# Fitting an antibody to the toxin YoeB

The surface of Bacteroidota toxin YoeB that this antibody Fv covers is a set of strands edged by loops and helical segments, mixing arginines with polar and hydrophobic side chains.

Target: MAKTIRWTTRSILDRTDIYKYWLNRNRSNAYSEKLEELFEKSAELISNYPHIGLQTNYRNVFSKVVKDYKIFYRVSSIEIQILRVWDTRQRPESMKLSR

Starting antibody: VH: EVQLVESGGGLVQPGGSLRLSCAASGFTFSDYYMNWVRQAPGKGLEWVGEITNKSNRYTTHYAESVKGRFTISRDDSKNSLYLQMNSLKTEDTAVYYCARETDIIVPSGYTVFVLDPWGQGTTVTVSS VL: DIVMTQTPLSLSVTPGQPASISCKSSQSLQLFFEFEDLNWVLQKPGQSPQRLIYEASNRFSGVPDRFSGSGSGTDFTLKISRVEAEDVGVYYCMQNLVLPTFGQGTKLEIK

Backbone model:
Amino acid sequence: MAKTIRWTTRSILDRTDIYKYWLNRNRSNAYSEKLEELFEKSAELISNYPHIGLQTNYRNVFSKVVKDYKIFYRVSSIEIQILRVWDTRQRPESMKLSR
Amino acid sequence: EVQLVESGGGLVQPGGSLRLSCAASGFTFSDYYMNWVRQAPGKGLEWVGEITNKSNRYTTHYAESVKGRFTISRDDSKNSLYLQMNSLKTEDTAVYYCARETDIIVPSGYTVFVLDPWGQGTTVTVSS
Amino acid sequence: DIVMTQTPLSLSVTPGQPASISCKSSQSLQLFFEFEDLNWVLQKPGQSPQRLIYEASNRFSGVPDRFSGSGSGTDFTLKISRVEAEDVGVYYCMQNLVLPTFGQGTKLEIK
């Protein structure tokens, strides 16, 4: 069964910052709205297939690419917690991805 | 009341095998990740390994000191966690605890994993 | 592996006096700069370990408010404002950010 998705406060702020960035850059909300739709669809996919992402060295933390971003999420016994929406050109400090 | 009760400890020779059990009650066992932690005589705590739940494919992880020799398994229909110990060494002598991995949402909105509760422990002695 | 180093390893305290235990990790315990995956566990004499503090500073339900945790990154501290007889035991710090590891333990005794 699909696990419940919970977006952390920080991951919501990440989405807001990304939205504002593209709105200002493009002088239009079109791409920002597209990204929001893709983030929500990716969360839904993760809910149904928690192991679709790449495993990191952090306990039960995975990443999934969405356009120029990675969604980092943690799979707990009761939920899936979306931790960050991260620019792919930046590597989180101390994190390693498994192959 | 949430309870974990370990059993199966005993005296075994180096190179031998032993299987520990942990009986769980008072919670929905199948939902939770489970851990083994050990404590050598007069020493501190050492994490041994974990097993996830069915939705996470029952994946296991082990401390390097036991990898390849120990196997964690579970039977959700019996609310039971197991530790199969093979190729035992004298340094494996310890009290072995099972512990439930419990999720706590912290004020920042993150979920942290803590070990709560712990069982009473079962003693394994490896000596010739 | 993340090495957890506690000091002191043994502490003898007069009842009613404060106690302080340090825990240092070999690398940062911050995940995405947002929280500290540092726990404190108490093992009373003859008992199994029990939870005390999670995320460096949050007390579990039922833990007296004389216990407080602090610190960030690699340096953490557990303080007991006024030690009571029931506080005797061995205190462990623990990280659960990667494969879990414990400090060596700090034995608290009453003088």

Antibody residues are marked HC (heavy chain) or LC (light chain) and numbered sequentially along each chain; unmarked residues are the target's. All structures and binding changes here are computed, not measured.

## 1. HC I105->T, HC S108->A

Is this pair's effect on affinity positive, negative, or null?

Prediction: Null, so the starting design stays. In CDR-H3, HC T105 gives up isoleucine's packing against R6, while the HC A108 backbone gains a hydrogen bond to T9. The changes may offset each other.

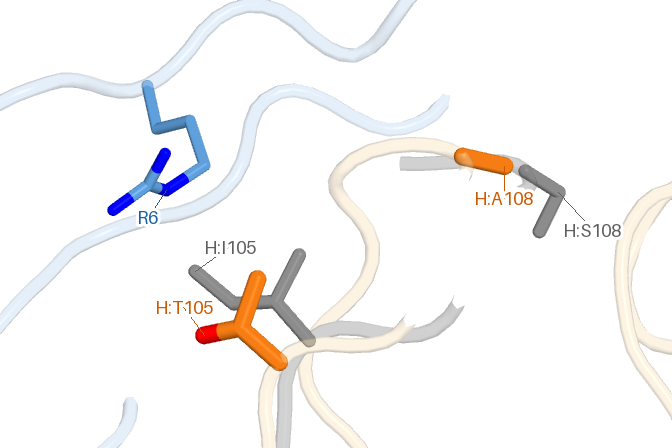
HC I105->T and HC S108->A near R6, with old side chains gray, new ones orange and target residues blue. Each close-up shows one of several predicted models, with close polar atoms joined by dashes; some don't hold up in repeat predictions, and the text doesn't count them.

## 2. HC T52->Y, HC S55->W, HC I105->D, HC F113->Y

Do these substitutions damage the interface?

Prediction: No, binding likely holds, though none is kept. HC Y52 and HC Y113 add hydrogen bonds to N60 and S76, respectively. However, HC W55 trades a hydrogen bond to K3 for packing, and HC D105 only grazes R6 despite their opposite charges.

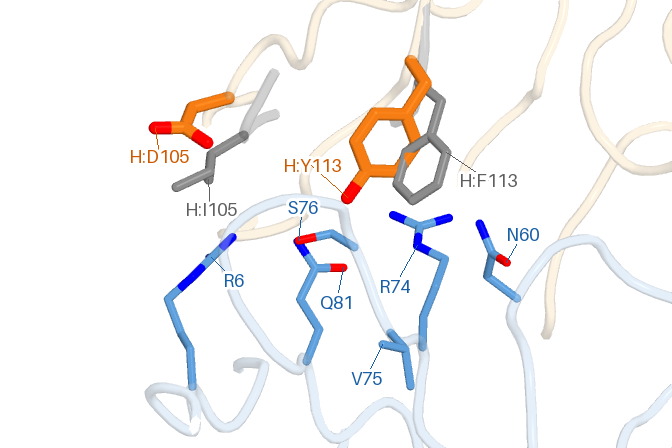
HC F113->Y and HC I105->D with R6, N60, R74 and S76.

## 3. HC Y32->S, HC R57->N, LC L31->D, LC V98->W

Is binding increased, decreased, or unchanged?

Prediction: Decreased. This mutant cannot be placed reliably, so its contacts are unknown. LC L31 and LC V98 both rested against Y58, where charge or extra bulk may fit poorly.

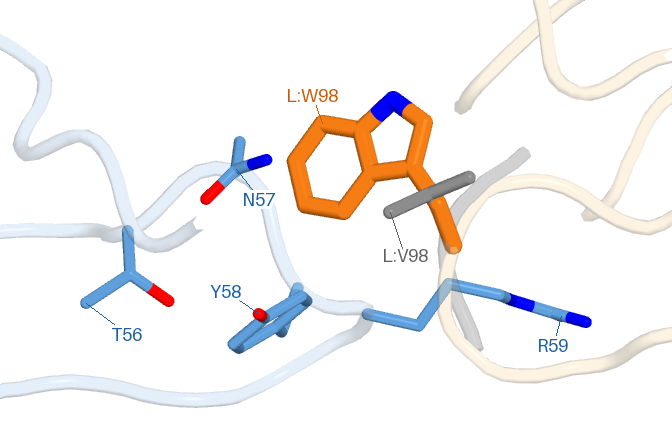
LC V98->W overlaid on the earlier design's pose, beside N57, Y58 and R59.

## 4. HC N56->D, LC D37->E

Would this pair help or hurt the interaction?

Prediction: Help, and both are carried forward. HC D56 in CDR-H2 still contacts H51 and adds a salt bridge to K3. In CDR-L1, LC E37 forms a salt bridge to R74, where the shorter aspartate had no stable contact. Pairing acids with basic residues probably explains the gain.

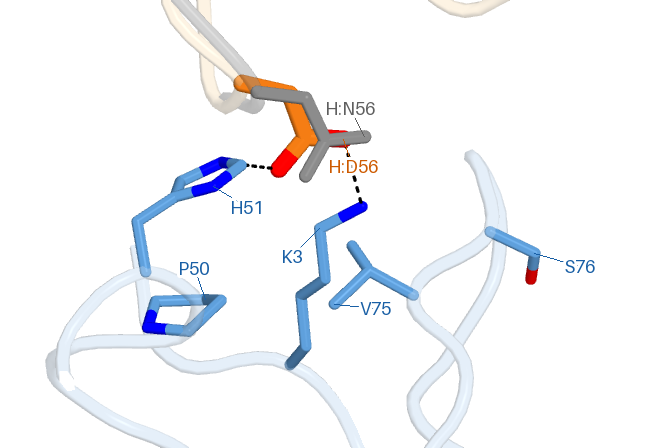
HC N56->D with K3 and H51.

## 5. HC E50->W, HC G109->Y, LC L31->F, LC F35->Y

Does this mutant's binding match, exceed, or fall short of the best design so far?

Prediction: It falls short. HC Y109 and LC F31 add packing, but HC W50 loses the salt bridge to R59, and LC Y35 no longer sits snugly against T8 and L83. Those losses may outweigh the added contact.

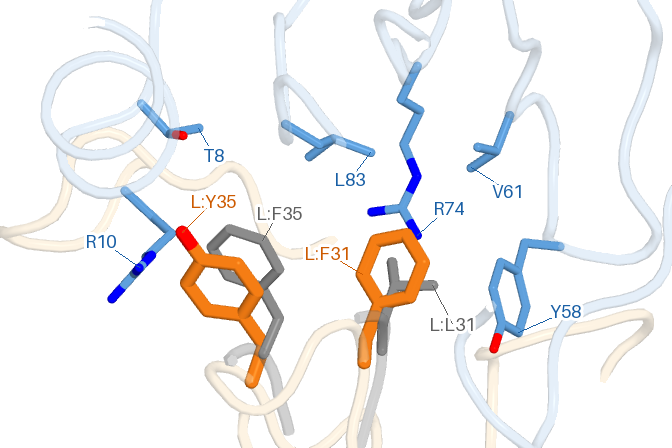
LC L31->F and LC F35->Y with T8, Y58, R74 and L83.

## 6. HC D56->N, HC D103->E, LC L31->I, LC F35->G

How does this set rate for affinity: positive, negative, or null?

Prediction: Negative, most likely. Neutral HC N56 forfeits the K3 salt bridge, and LC G35 has no side chain to cover T8 and L83. New hydrogen bonds from HC E103 to S76 and S77 apparently cannot compensate.

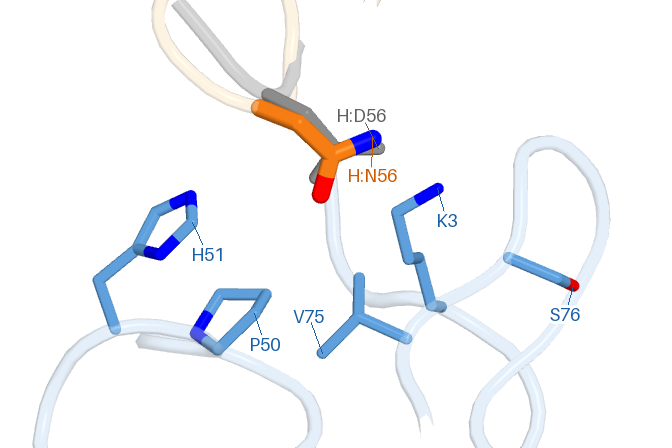
HC D56->N with K3, H51, V75 and S76.

## 7. HC I105->D, HC G109->T, LC L31->M, LC L97->F

Is the effect on affinity positive, negative, or null?

Prediction: Negative. Both LC positions keep their contacts, while HC D105 loses packing against R6, I78 and E79. That aspartate was tolerated in mutant 2, where the isoleucine covered only R6, so any cost probably depends on context.

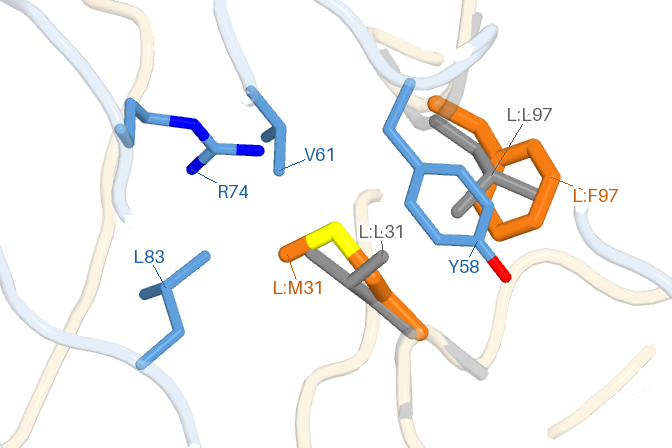
LC L31->M and LC L97->F with Y58, V61, R74 and L83.

## 8. HC F113->H, LC E37->Y

Does this pair damage the interface?

Prediction: Yes, binding likely suffers. LC Y37 leans against R74 without glutamate's salt bridge. HC H113 exchanges packing at R59 for contact with R74 and S76, but its hydrogen bond to R74 may be a poor substitute for charge pairing.

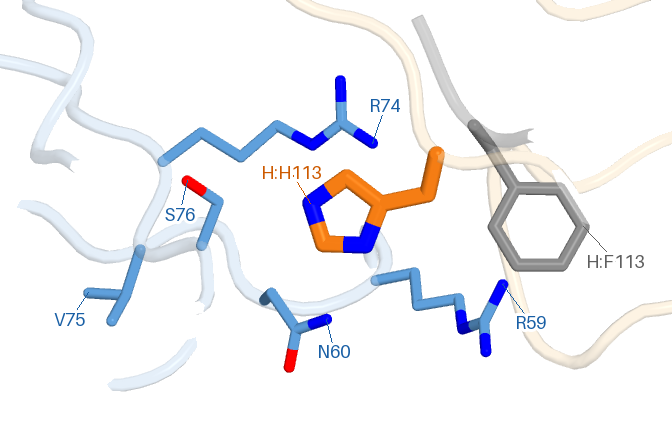
HC F113->H with R59, R74 and S76.

## 9. HC D56->W, HC E101->D

Do these substitutions leave binding increased, decreased, or unchanged?

Prediction: Decreased. HC D101 preserves the salt bridge to R59. HC W56 spreads over P50, H51, F62 and V75 but sacrifices the salt bridge to K3, suggesting that charge matters more than coverage there.

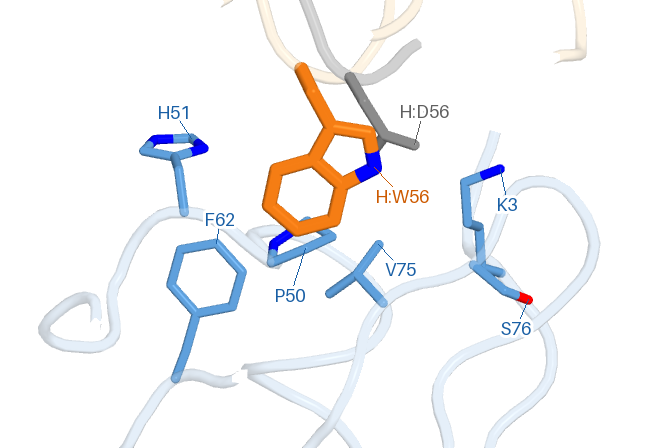
HC D56->W with K3, P50, H51, F62 and V75.

## 10. HC E101->W, LC L31->M

Would these changes help or hurt binding?

Prediction: Neither, really, and they are not kept. HC W101 replaces a salt bridge to R59 with packing, while LC M31 reaches L83 as well as Y58. This acid seems replaceable, perhaps because HC E50 still pairs with R59.

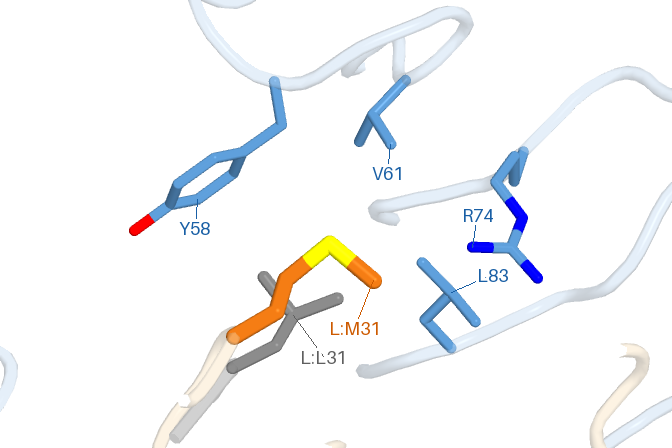
LC L31->M with Y58 and L83.

## 11. HC S108->P, LC F35->L

Does binding match, exceed, or fall short of the best design so far?

Prediction: It falls short. HC P108, which lacks a backbone NH, loses the hydrogen bonding to T9. The smaller LC L35 lets go of T8 and L83. Either loss could be responsible.

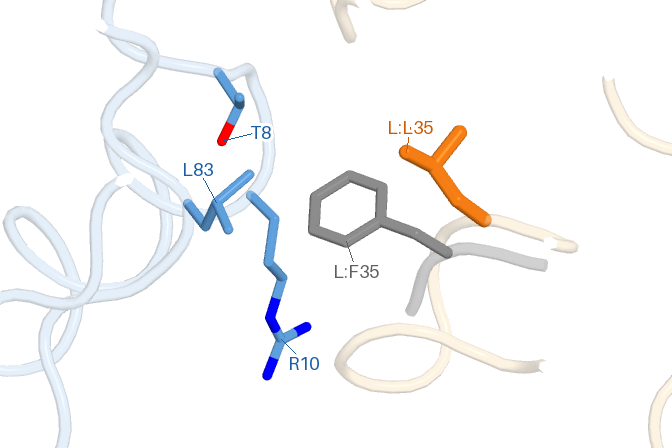
LC F35->L with T8, R10 and L83.

## 12. HC N53->Q, LC V98->T

Does this pair rate as positive, negative, or null for affinity?

Prediction: Positive, most likely, and both are kept. One carbon longer than asparagine, HC Q53 lies against S77 and hydrogen-bonds to its backbone. LC T98 loosens contact with Y58, so glutamine is the more plausible contributor, though neither is tested alone.

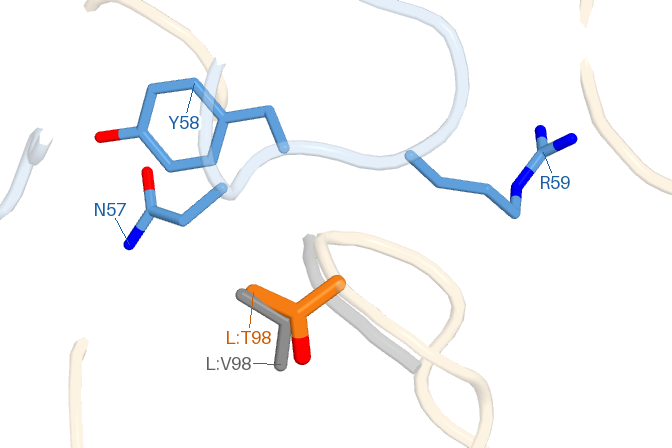
LC V98->T with N57, Y58 and R59.

## 13. HC T52->L, HC D103->P, HC S108->G, LC N96->W

Is the combined effect on affinity positive, negative, or null?

Prediction: Positive, and all four are carried forward. Flexible HC G108 gains backbone hydrogen bonding to T9, and LC W96 in CDR-L3 swaps a hydrogen bond to R59 for packing. HC P103 drops contacts with S76 and S77 but keeps I78, while HC L52 merely brushes N60. A better-shaped CDR-H3 may contribute.

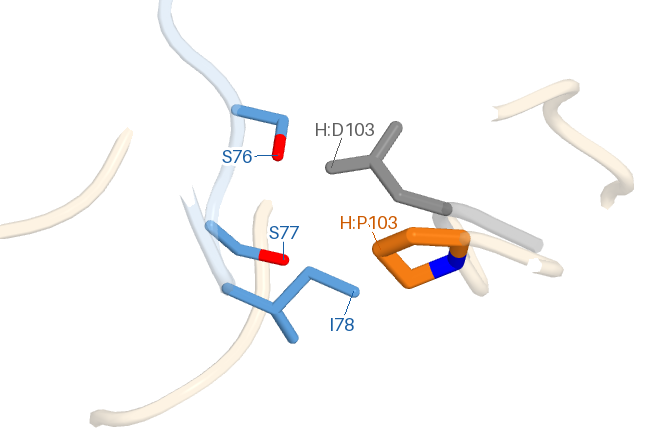
HC D103->P with S76, S77 and I78.

## 14. HC S55->T, HC F113->K

Do these changes damage the interface?

Prediction: Yes, binding likely suffers greatly. HC T55 remains peripheral. HC K113 makes new hydrogen bonds, but abandons aromatic packing against R74 and brings a positive charge close to R59. Repulsion is a likely cause.

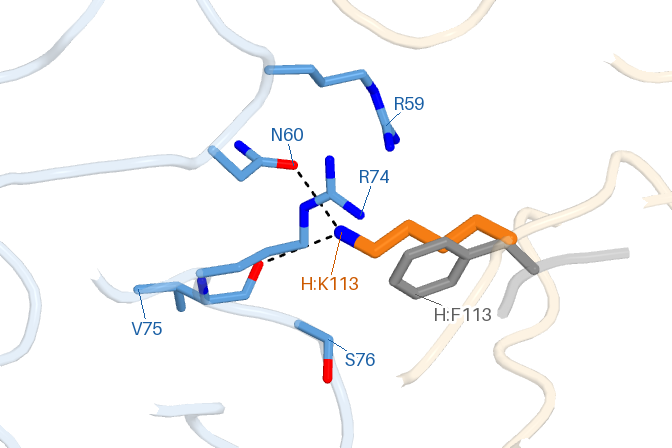
HC F113->K with R59, N60, R74 and S76.

## 15. HC D56->N, HC Y110->R, LC E34->F, LC E37->Q

Is this mutant's binding increased, decreased, or unchanged?

Prediction: Sharply decreased. Replacing the three acids removes salt bridges to K3, R99 and R74, respectively. HC R110 also loses tyrosine's contacts with R74 and L83. A more positive antibody probably suits this basic surface poorly.

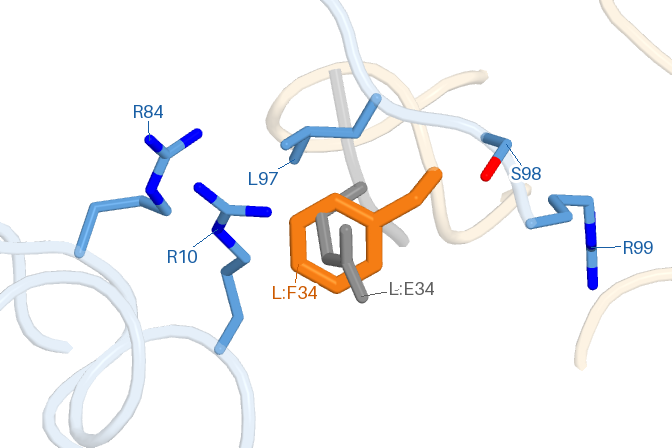
LC E34->F with R10, R84 and R99.

## What YoeB wants from a binder

The best design overall is mutant 13, which includes the substitutions from mutants 4 and 12. It is predicted to bind far better than the start, with a confidently modelled interface.

Final antibody: VH: EVQLVESGGGLVQPGGSLRLSCAASGFTFSDYYMNWVRQAPGKGLEWVGEILQKSDRYTTHYAESVKGRFTISRDDSKNSLYLQMNSLKTEDTAVYYCARETPIIVPGGYTVFVLDPWGQGTTVTVSS VL: DIVMTQTPLSLSVTPGQPASISCKSSQSLQLFFEFEELNWVLQKPGQSPQRLIYEASNRFSGVPDRFSGSGSGTDFTLKISRVEAEDVGVYYCMQWLTLPTFGQGTKLEIK

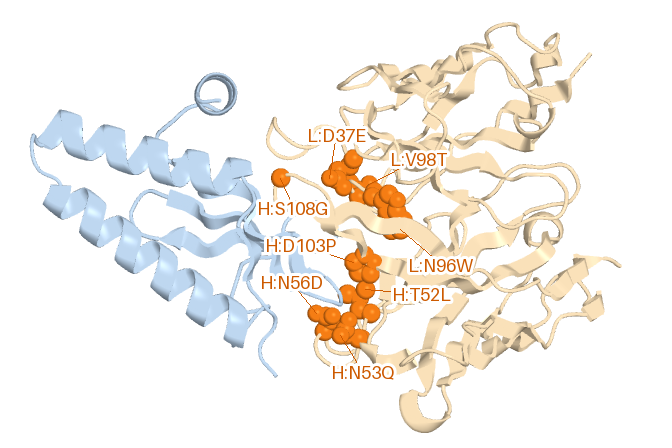
The final complex, with the target pale blue, the antibody pale orange and side chains that differ from the start as orange spheres.

Every mutant combines substitutions, so single-position preferences are inferences. The predictions chiefly favor acids that reach basic residues: HC D56 for K3, LC E37 for R74, HC E50 for R59 and LC E34 for R99.

They also favor aromatic packing, with LC F35 on T8 and L83, HC Y110 on L83, HC F113 on R74 and LC W96 on R59. LC F32 and LC F33, never varied, cover the patch around W86. Elsewhere, the favored combination has glutamine at HC 53 reaching S77, proline at HC 103 against I78, and glycine at HC 108 offering its backbone to T9.

The predictions disfavor positive charge at HC 110 or HC 113, replacing LC F35, and giving up the acids at HC 56 or LC 37, even for a large ring that packs against the target.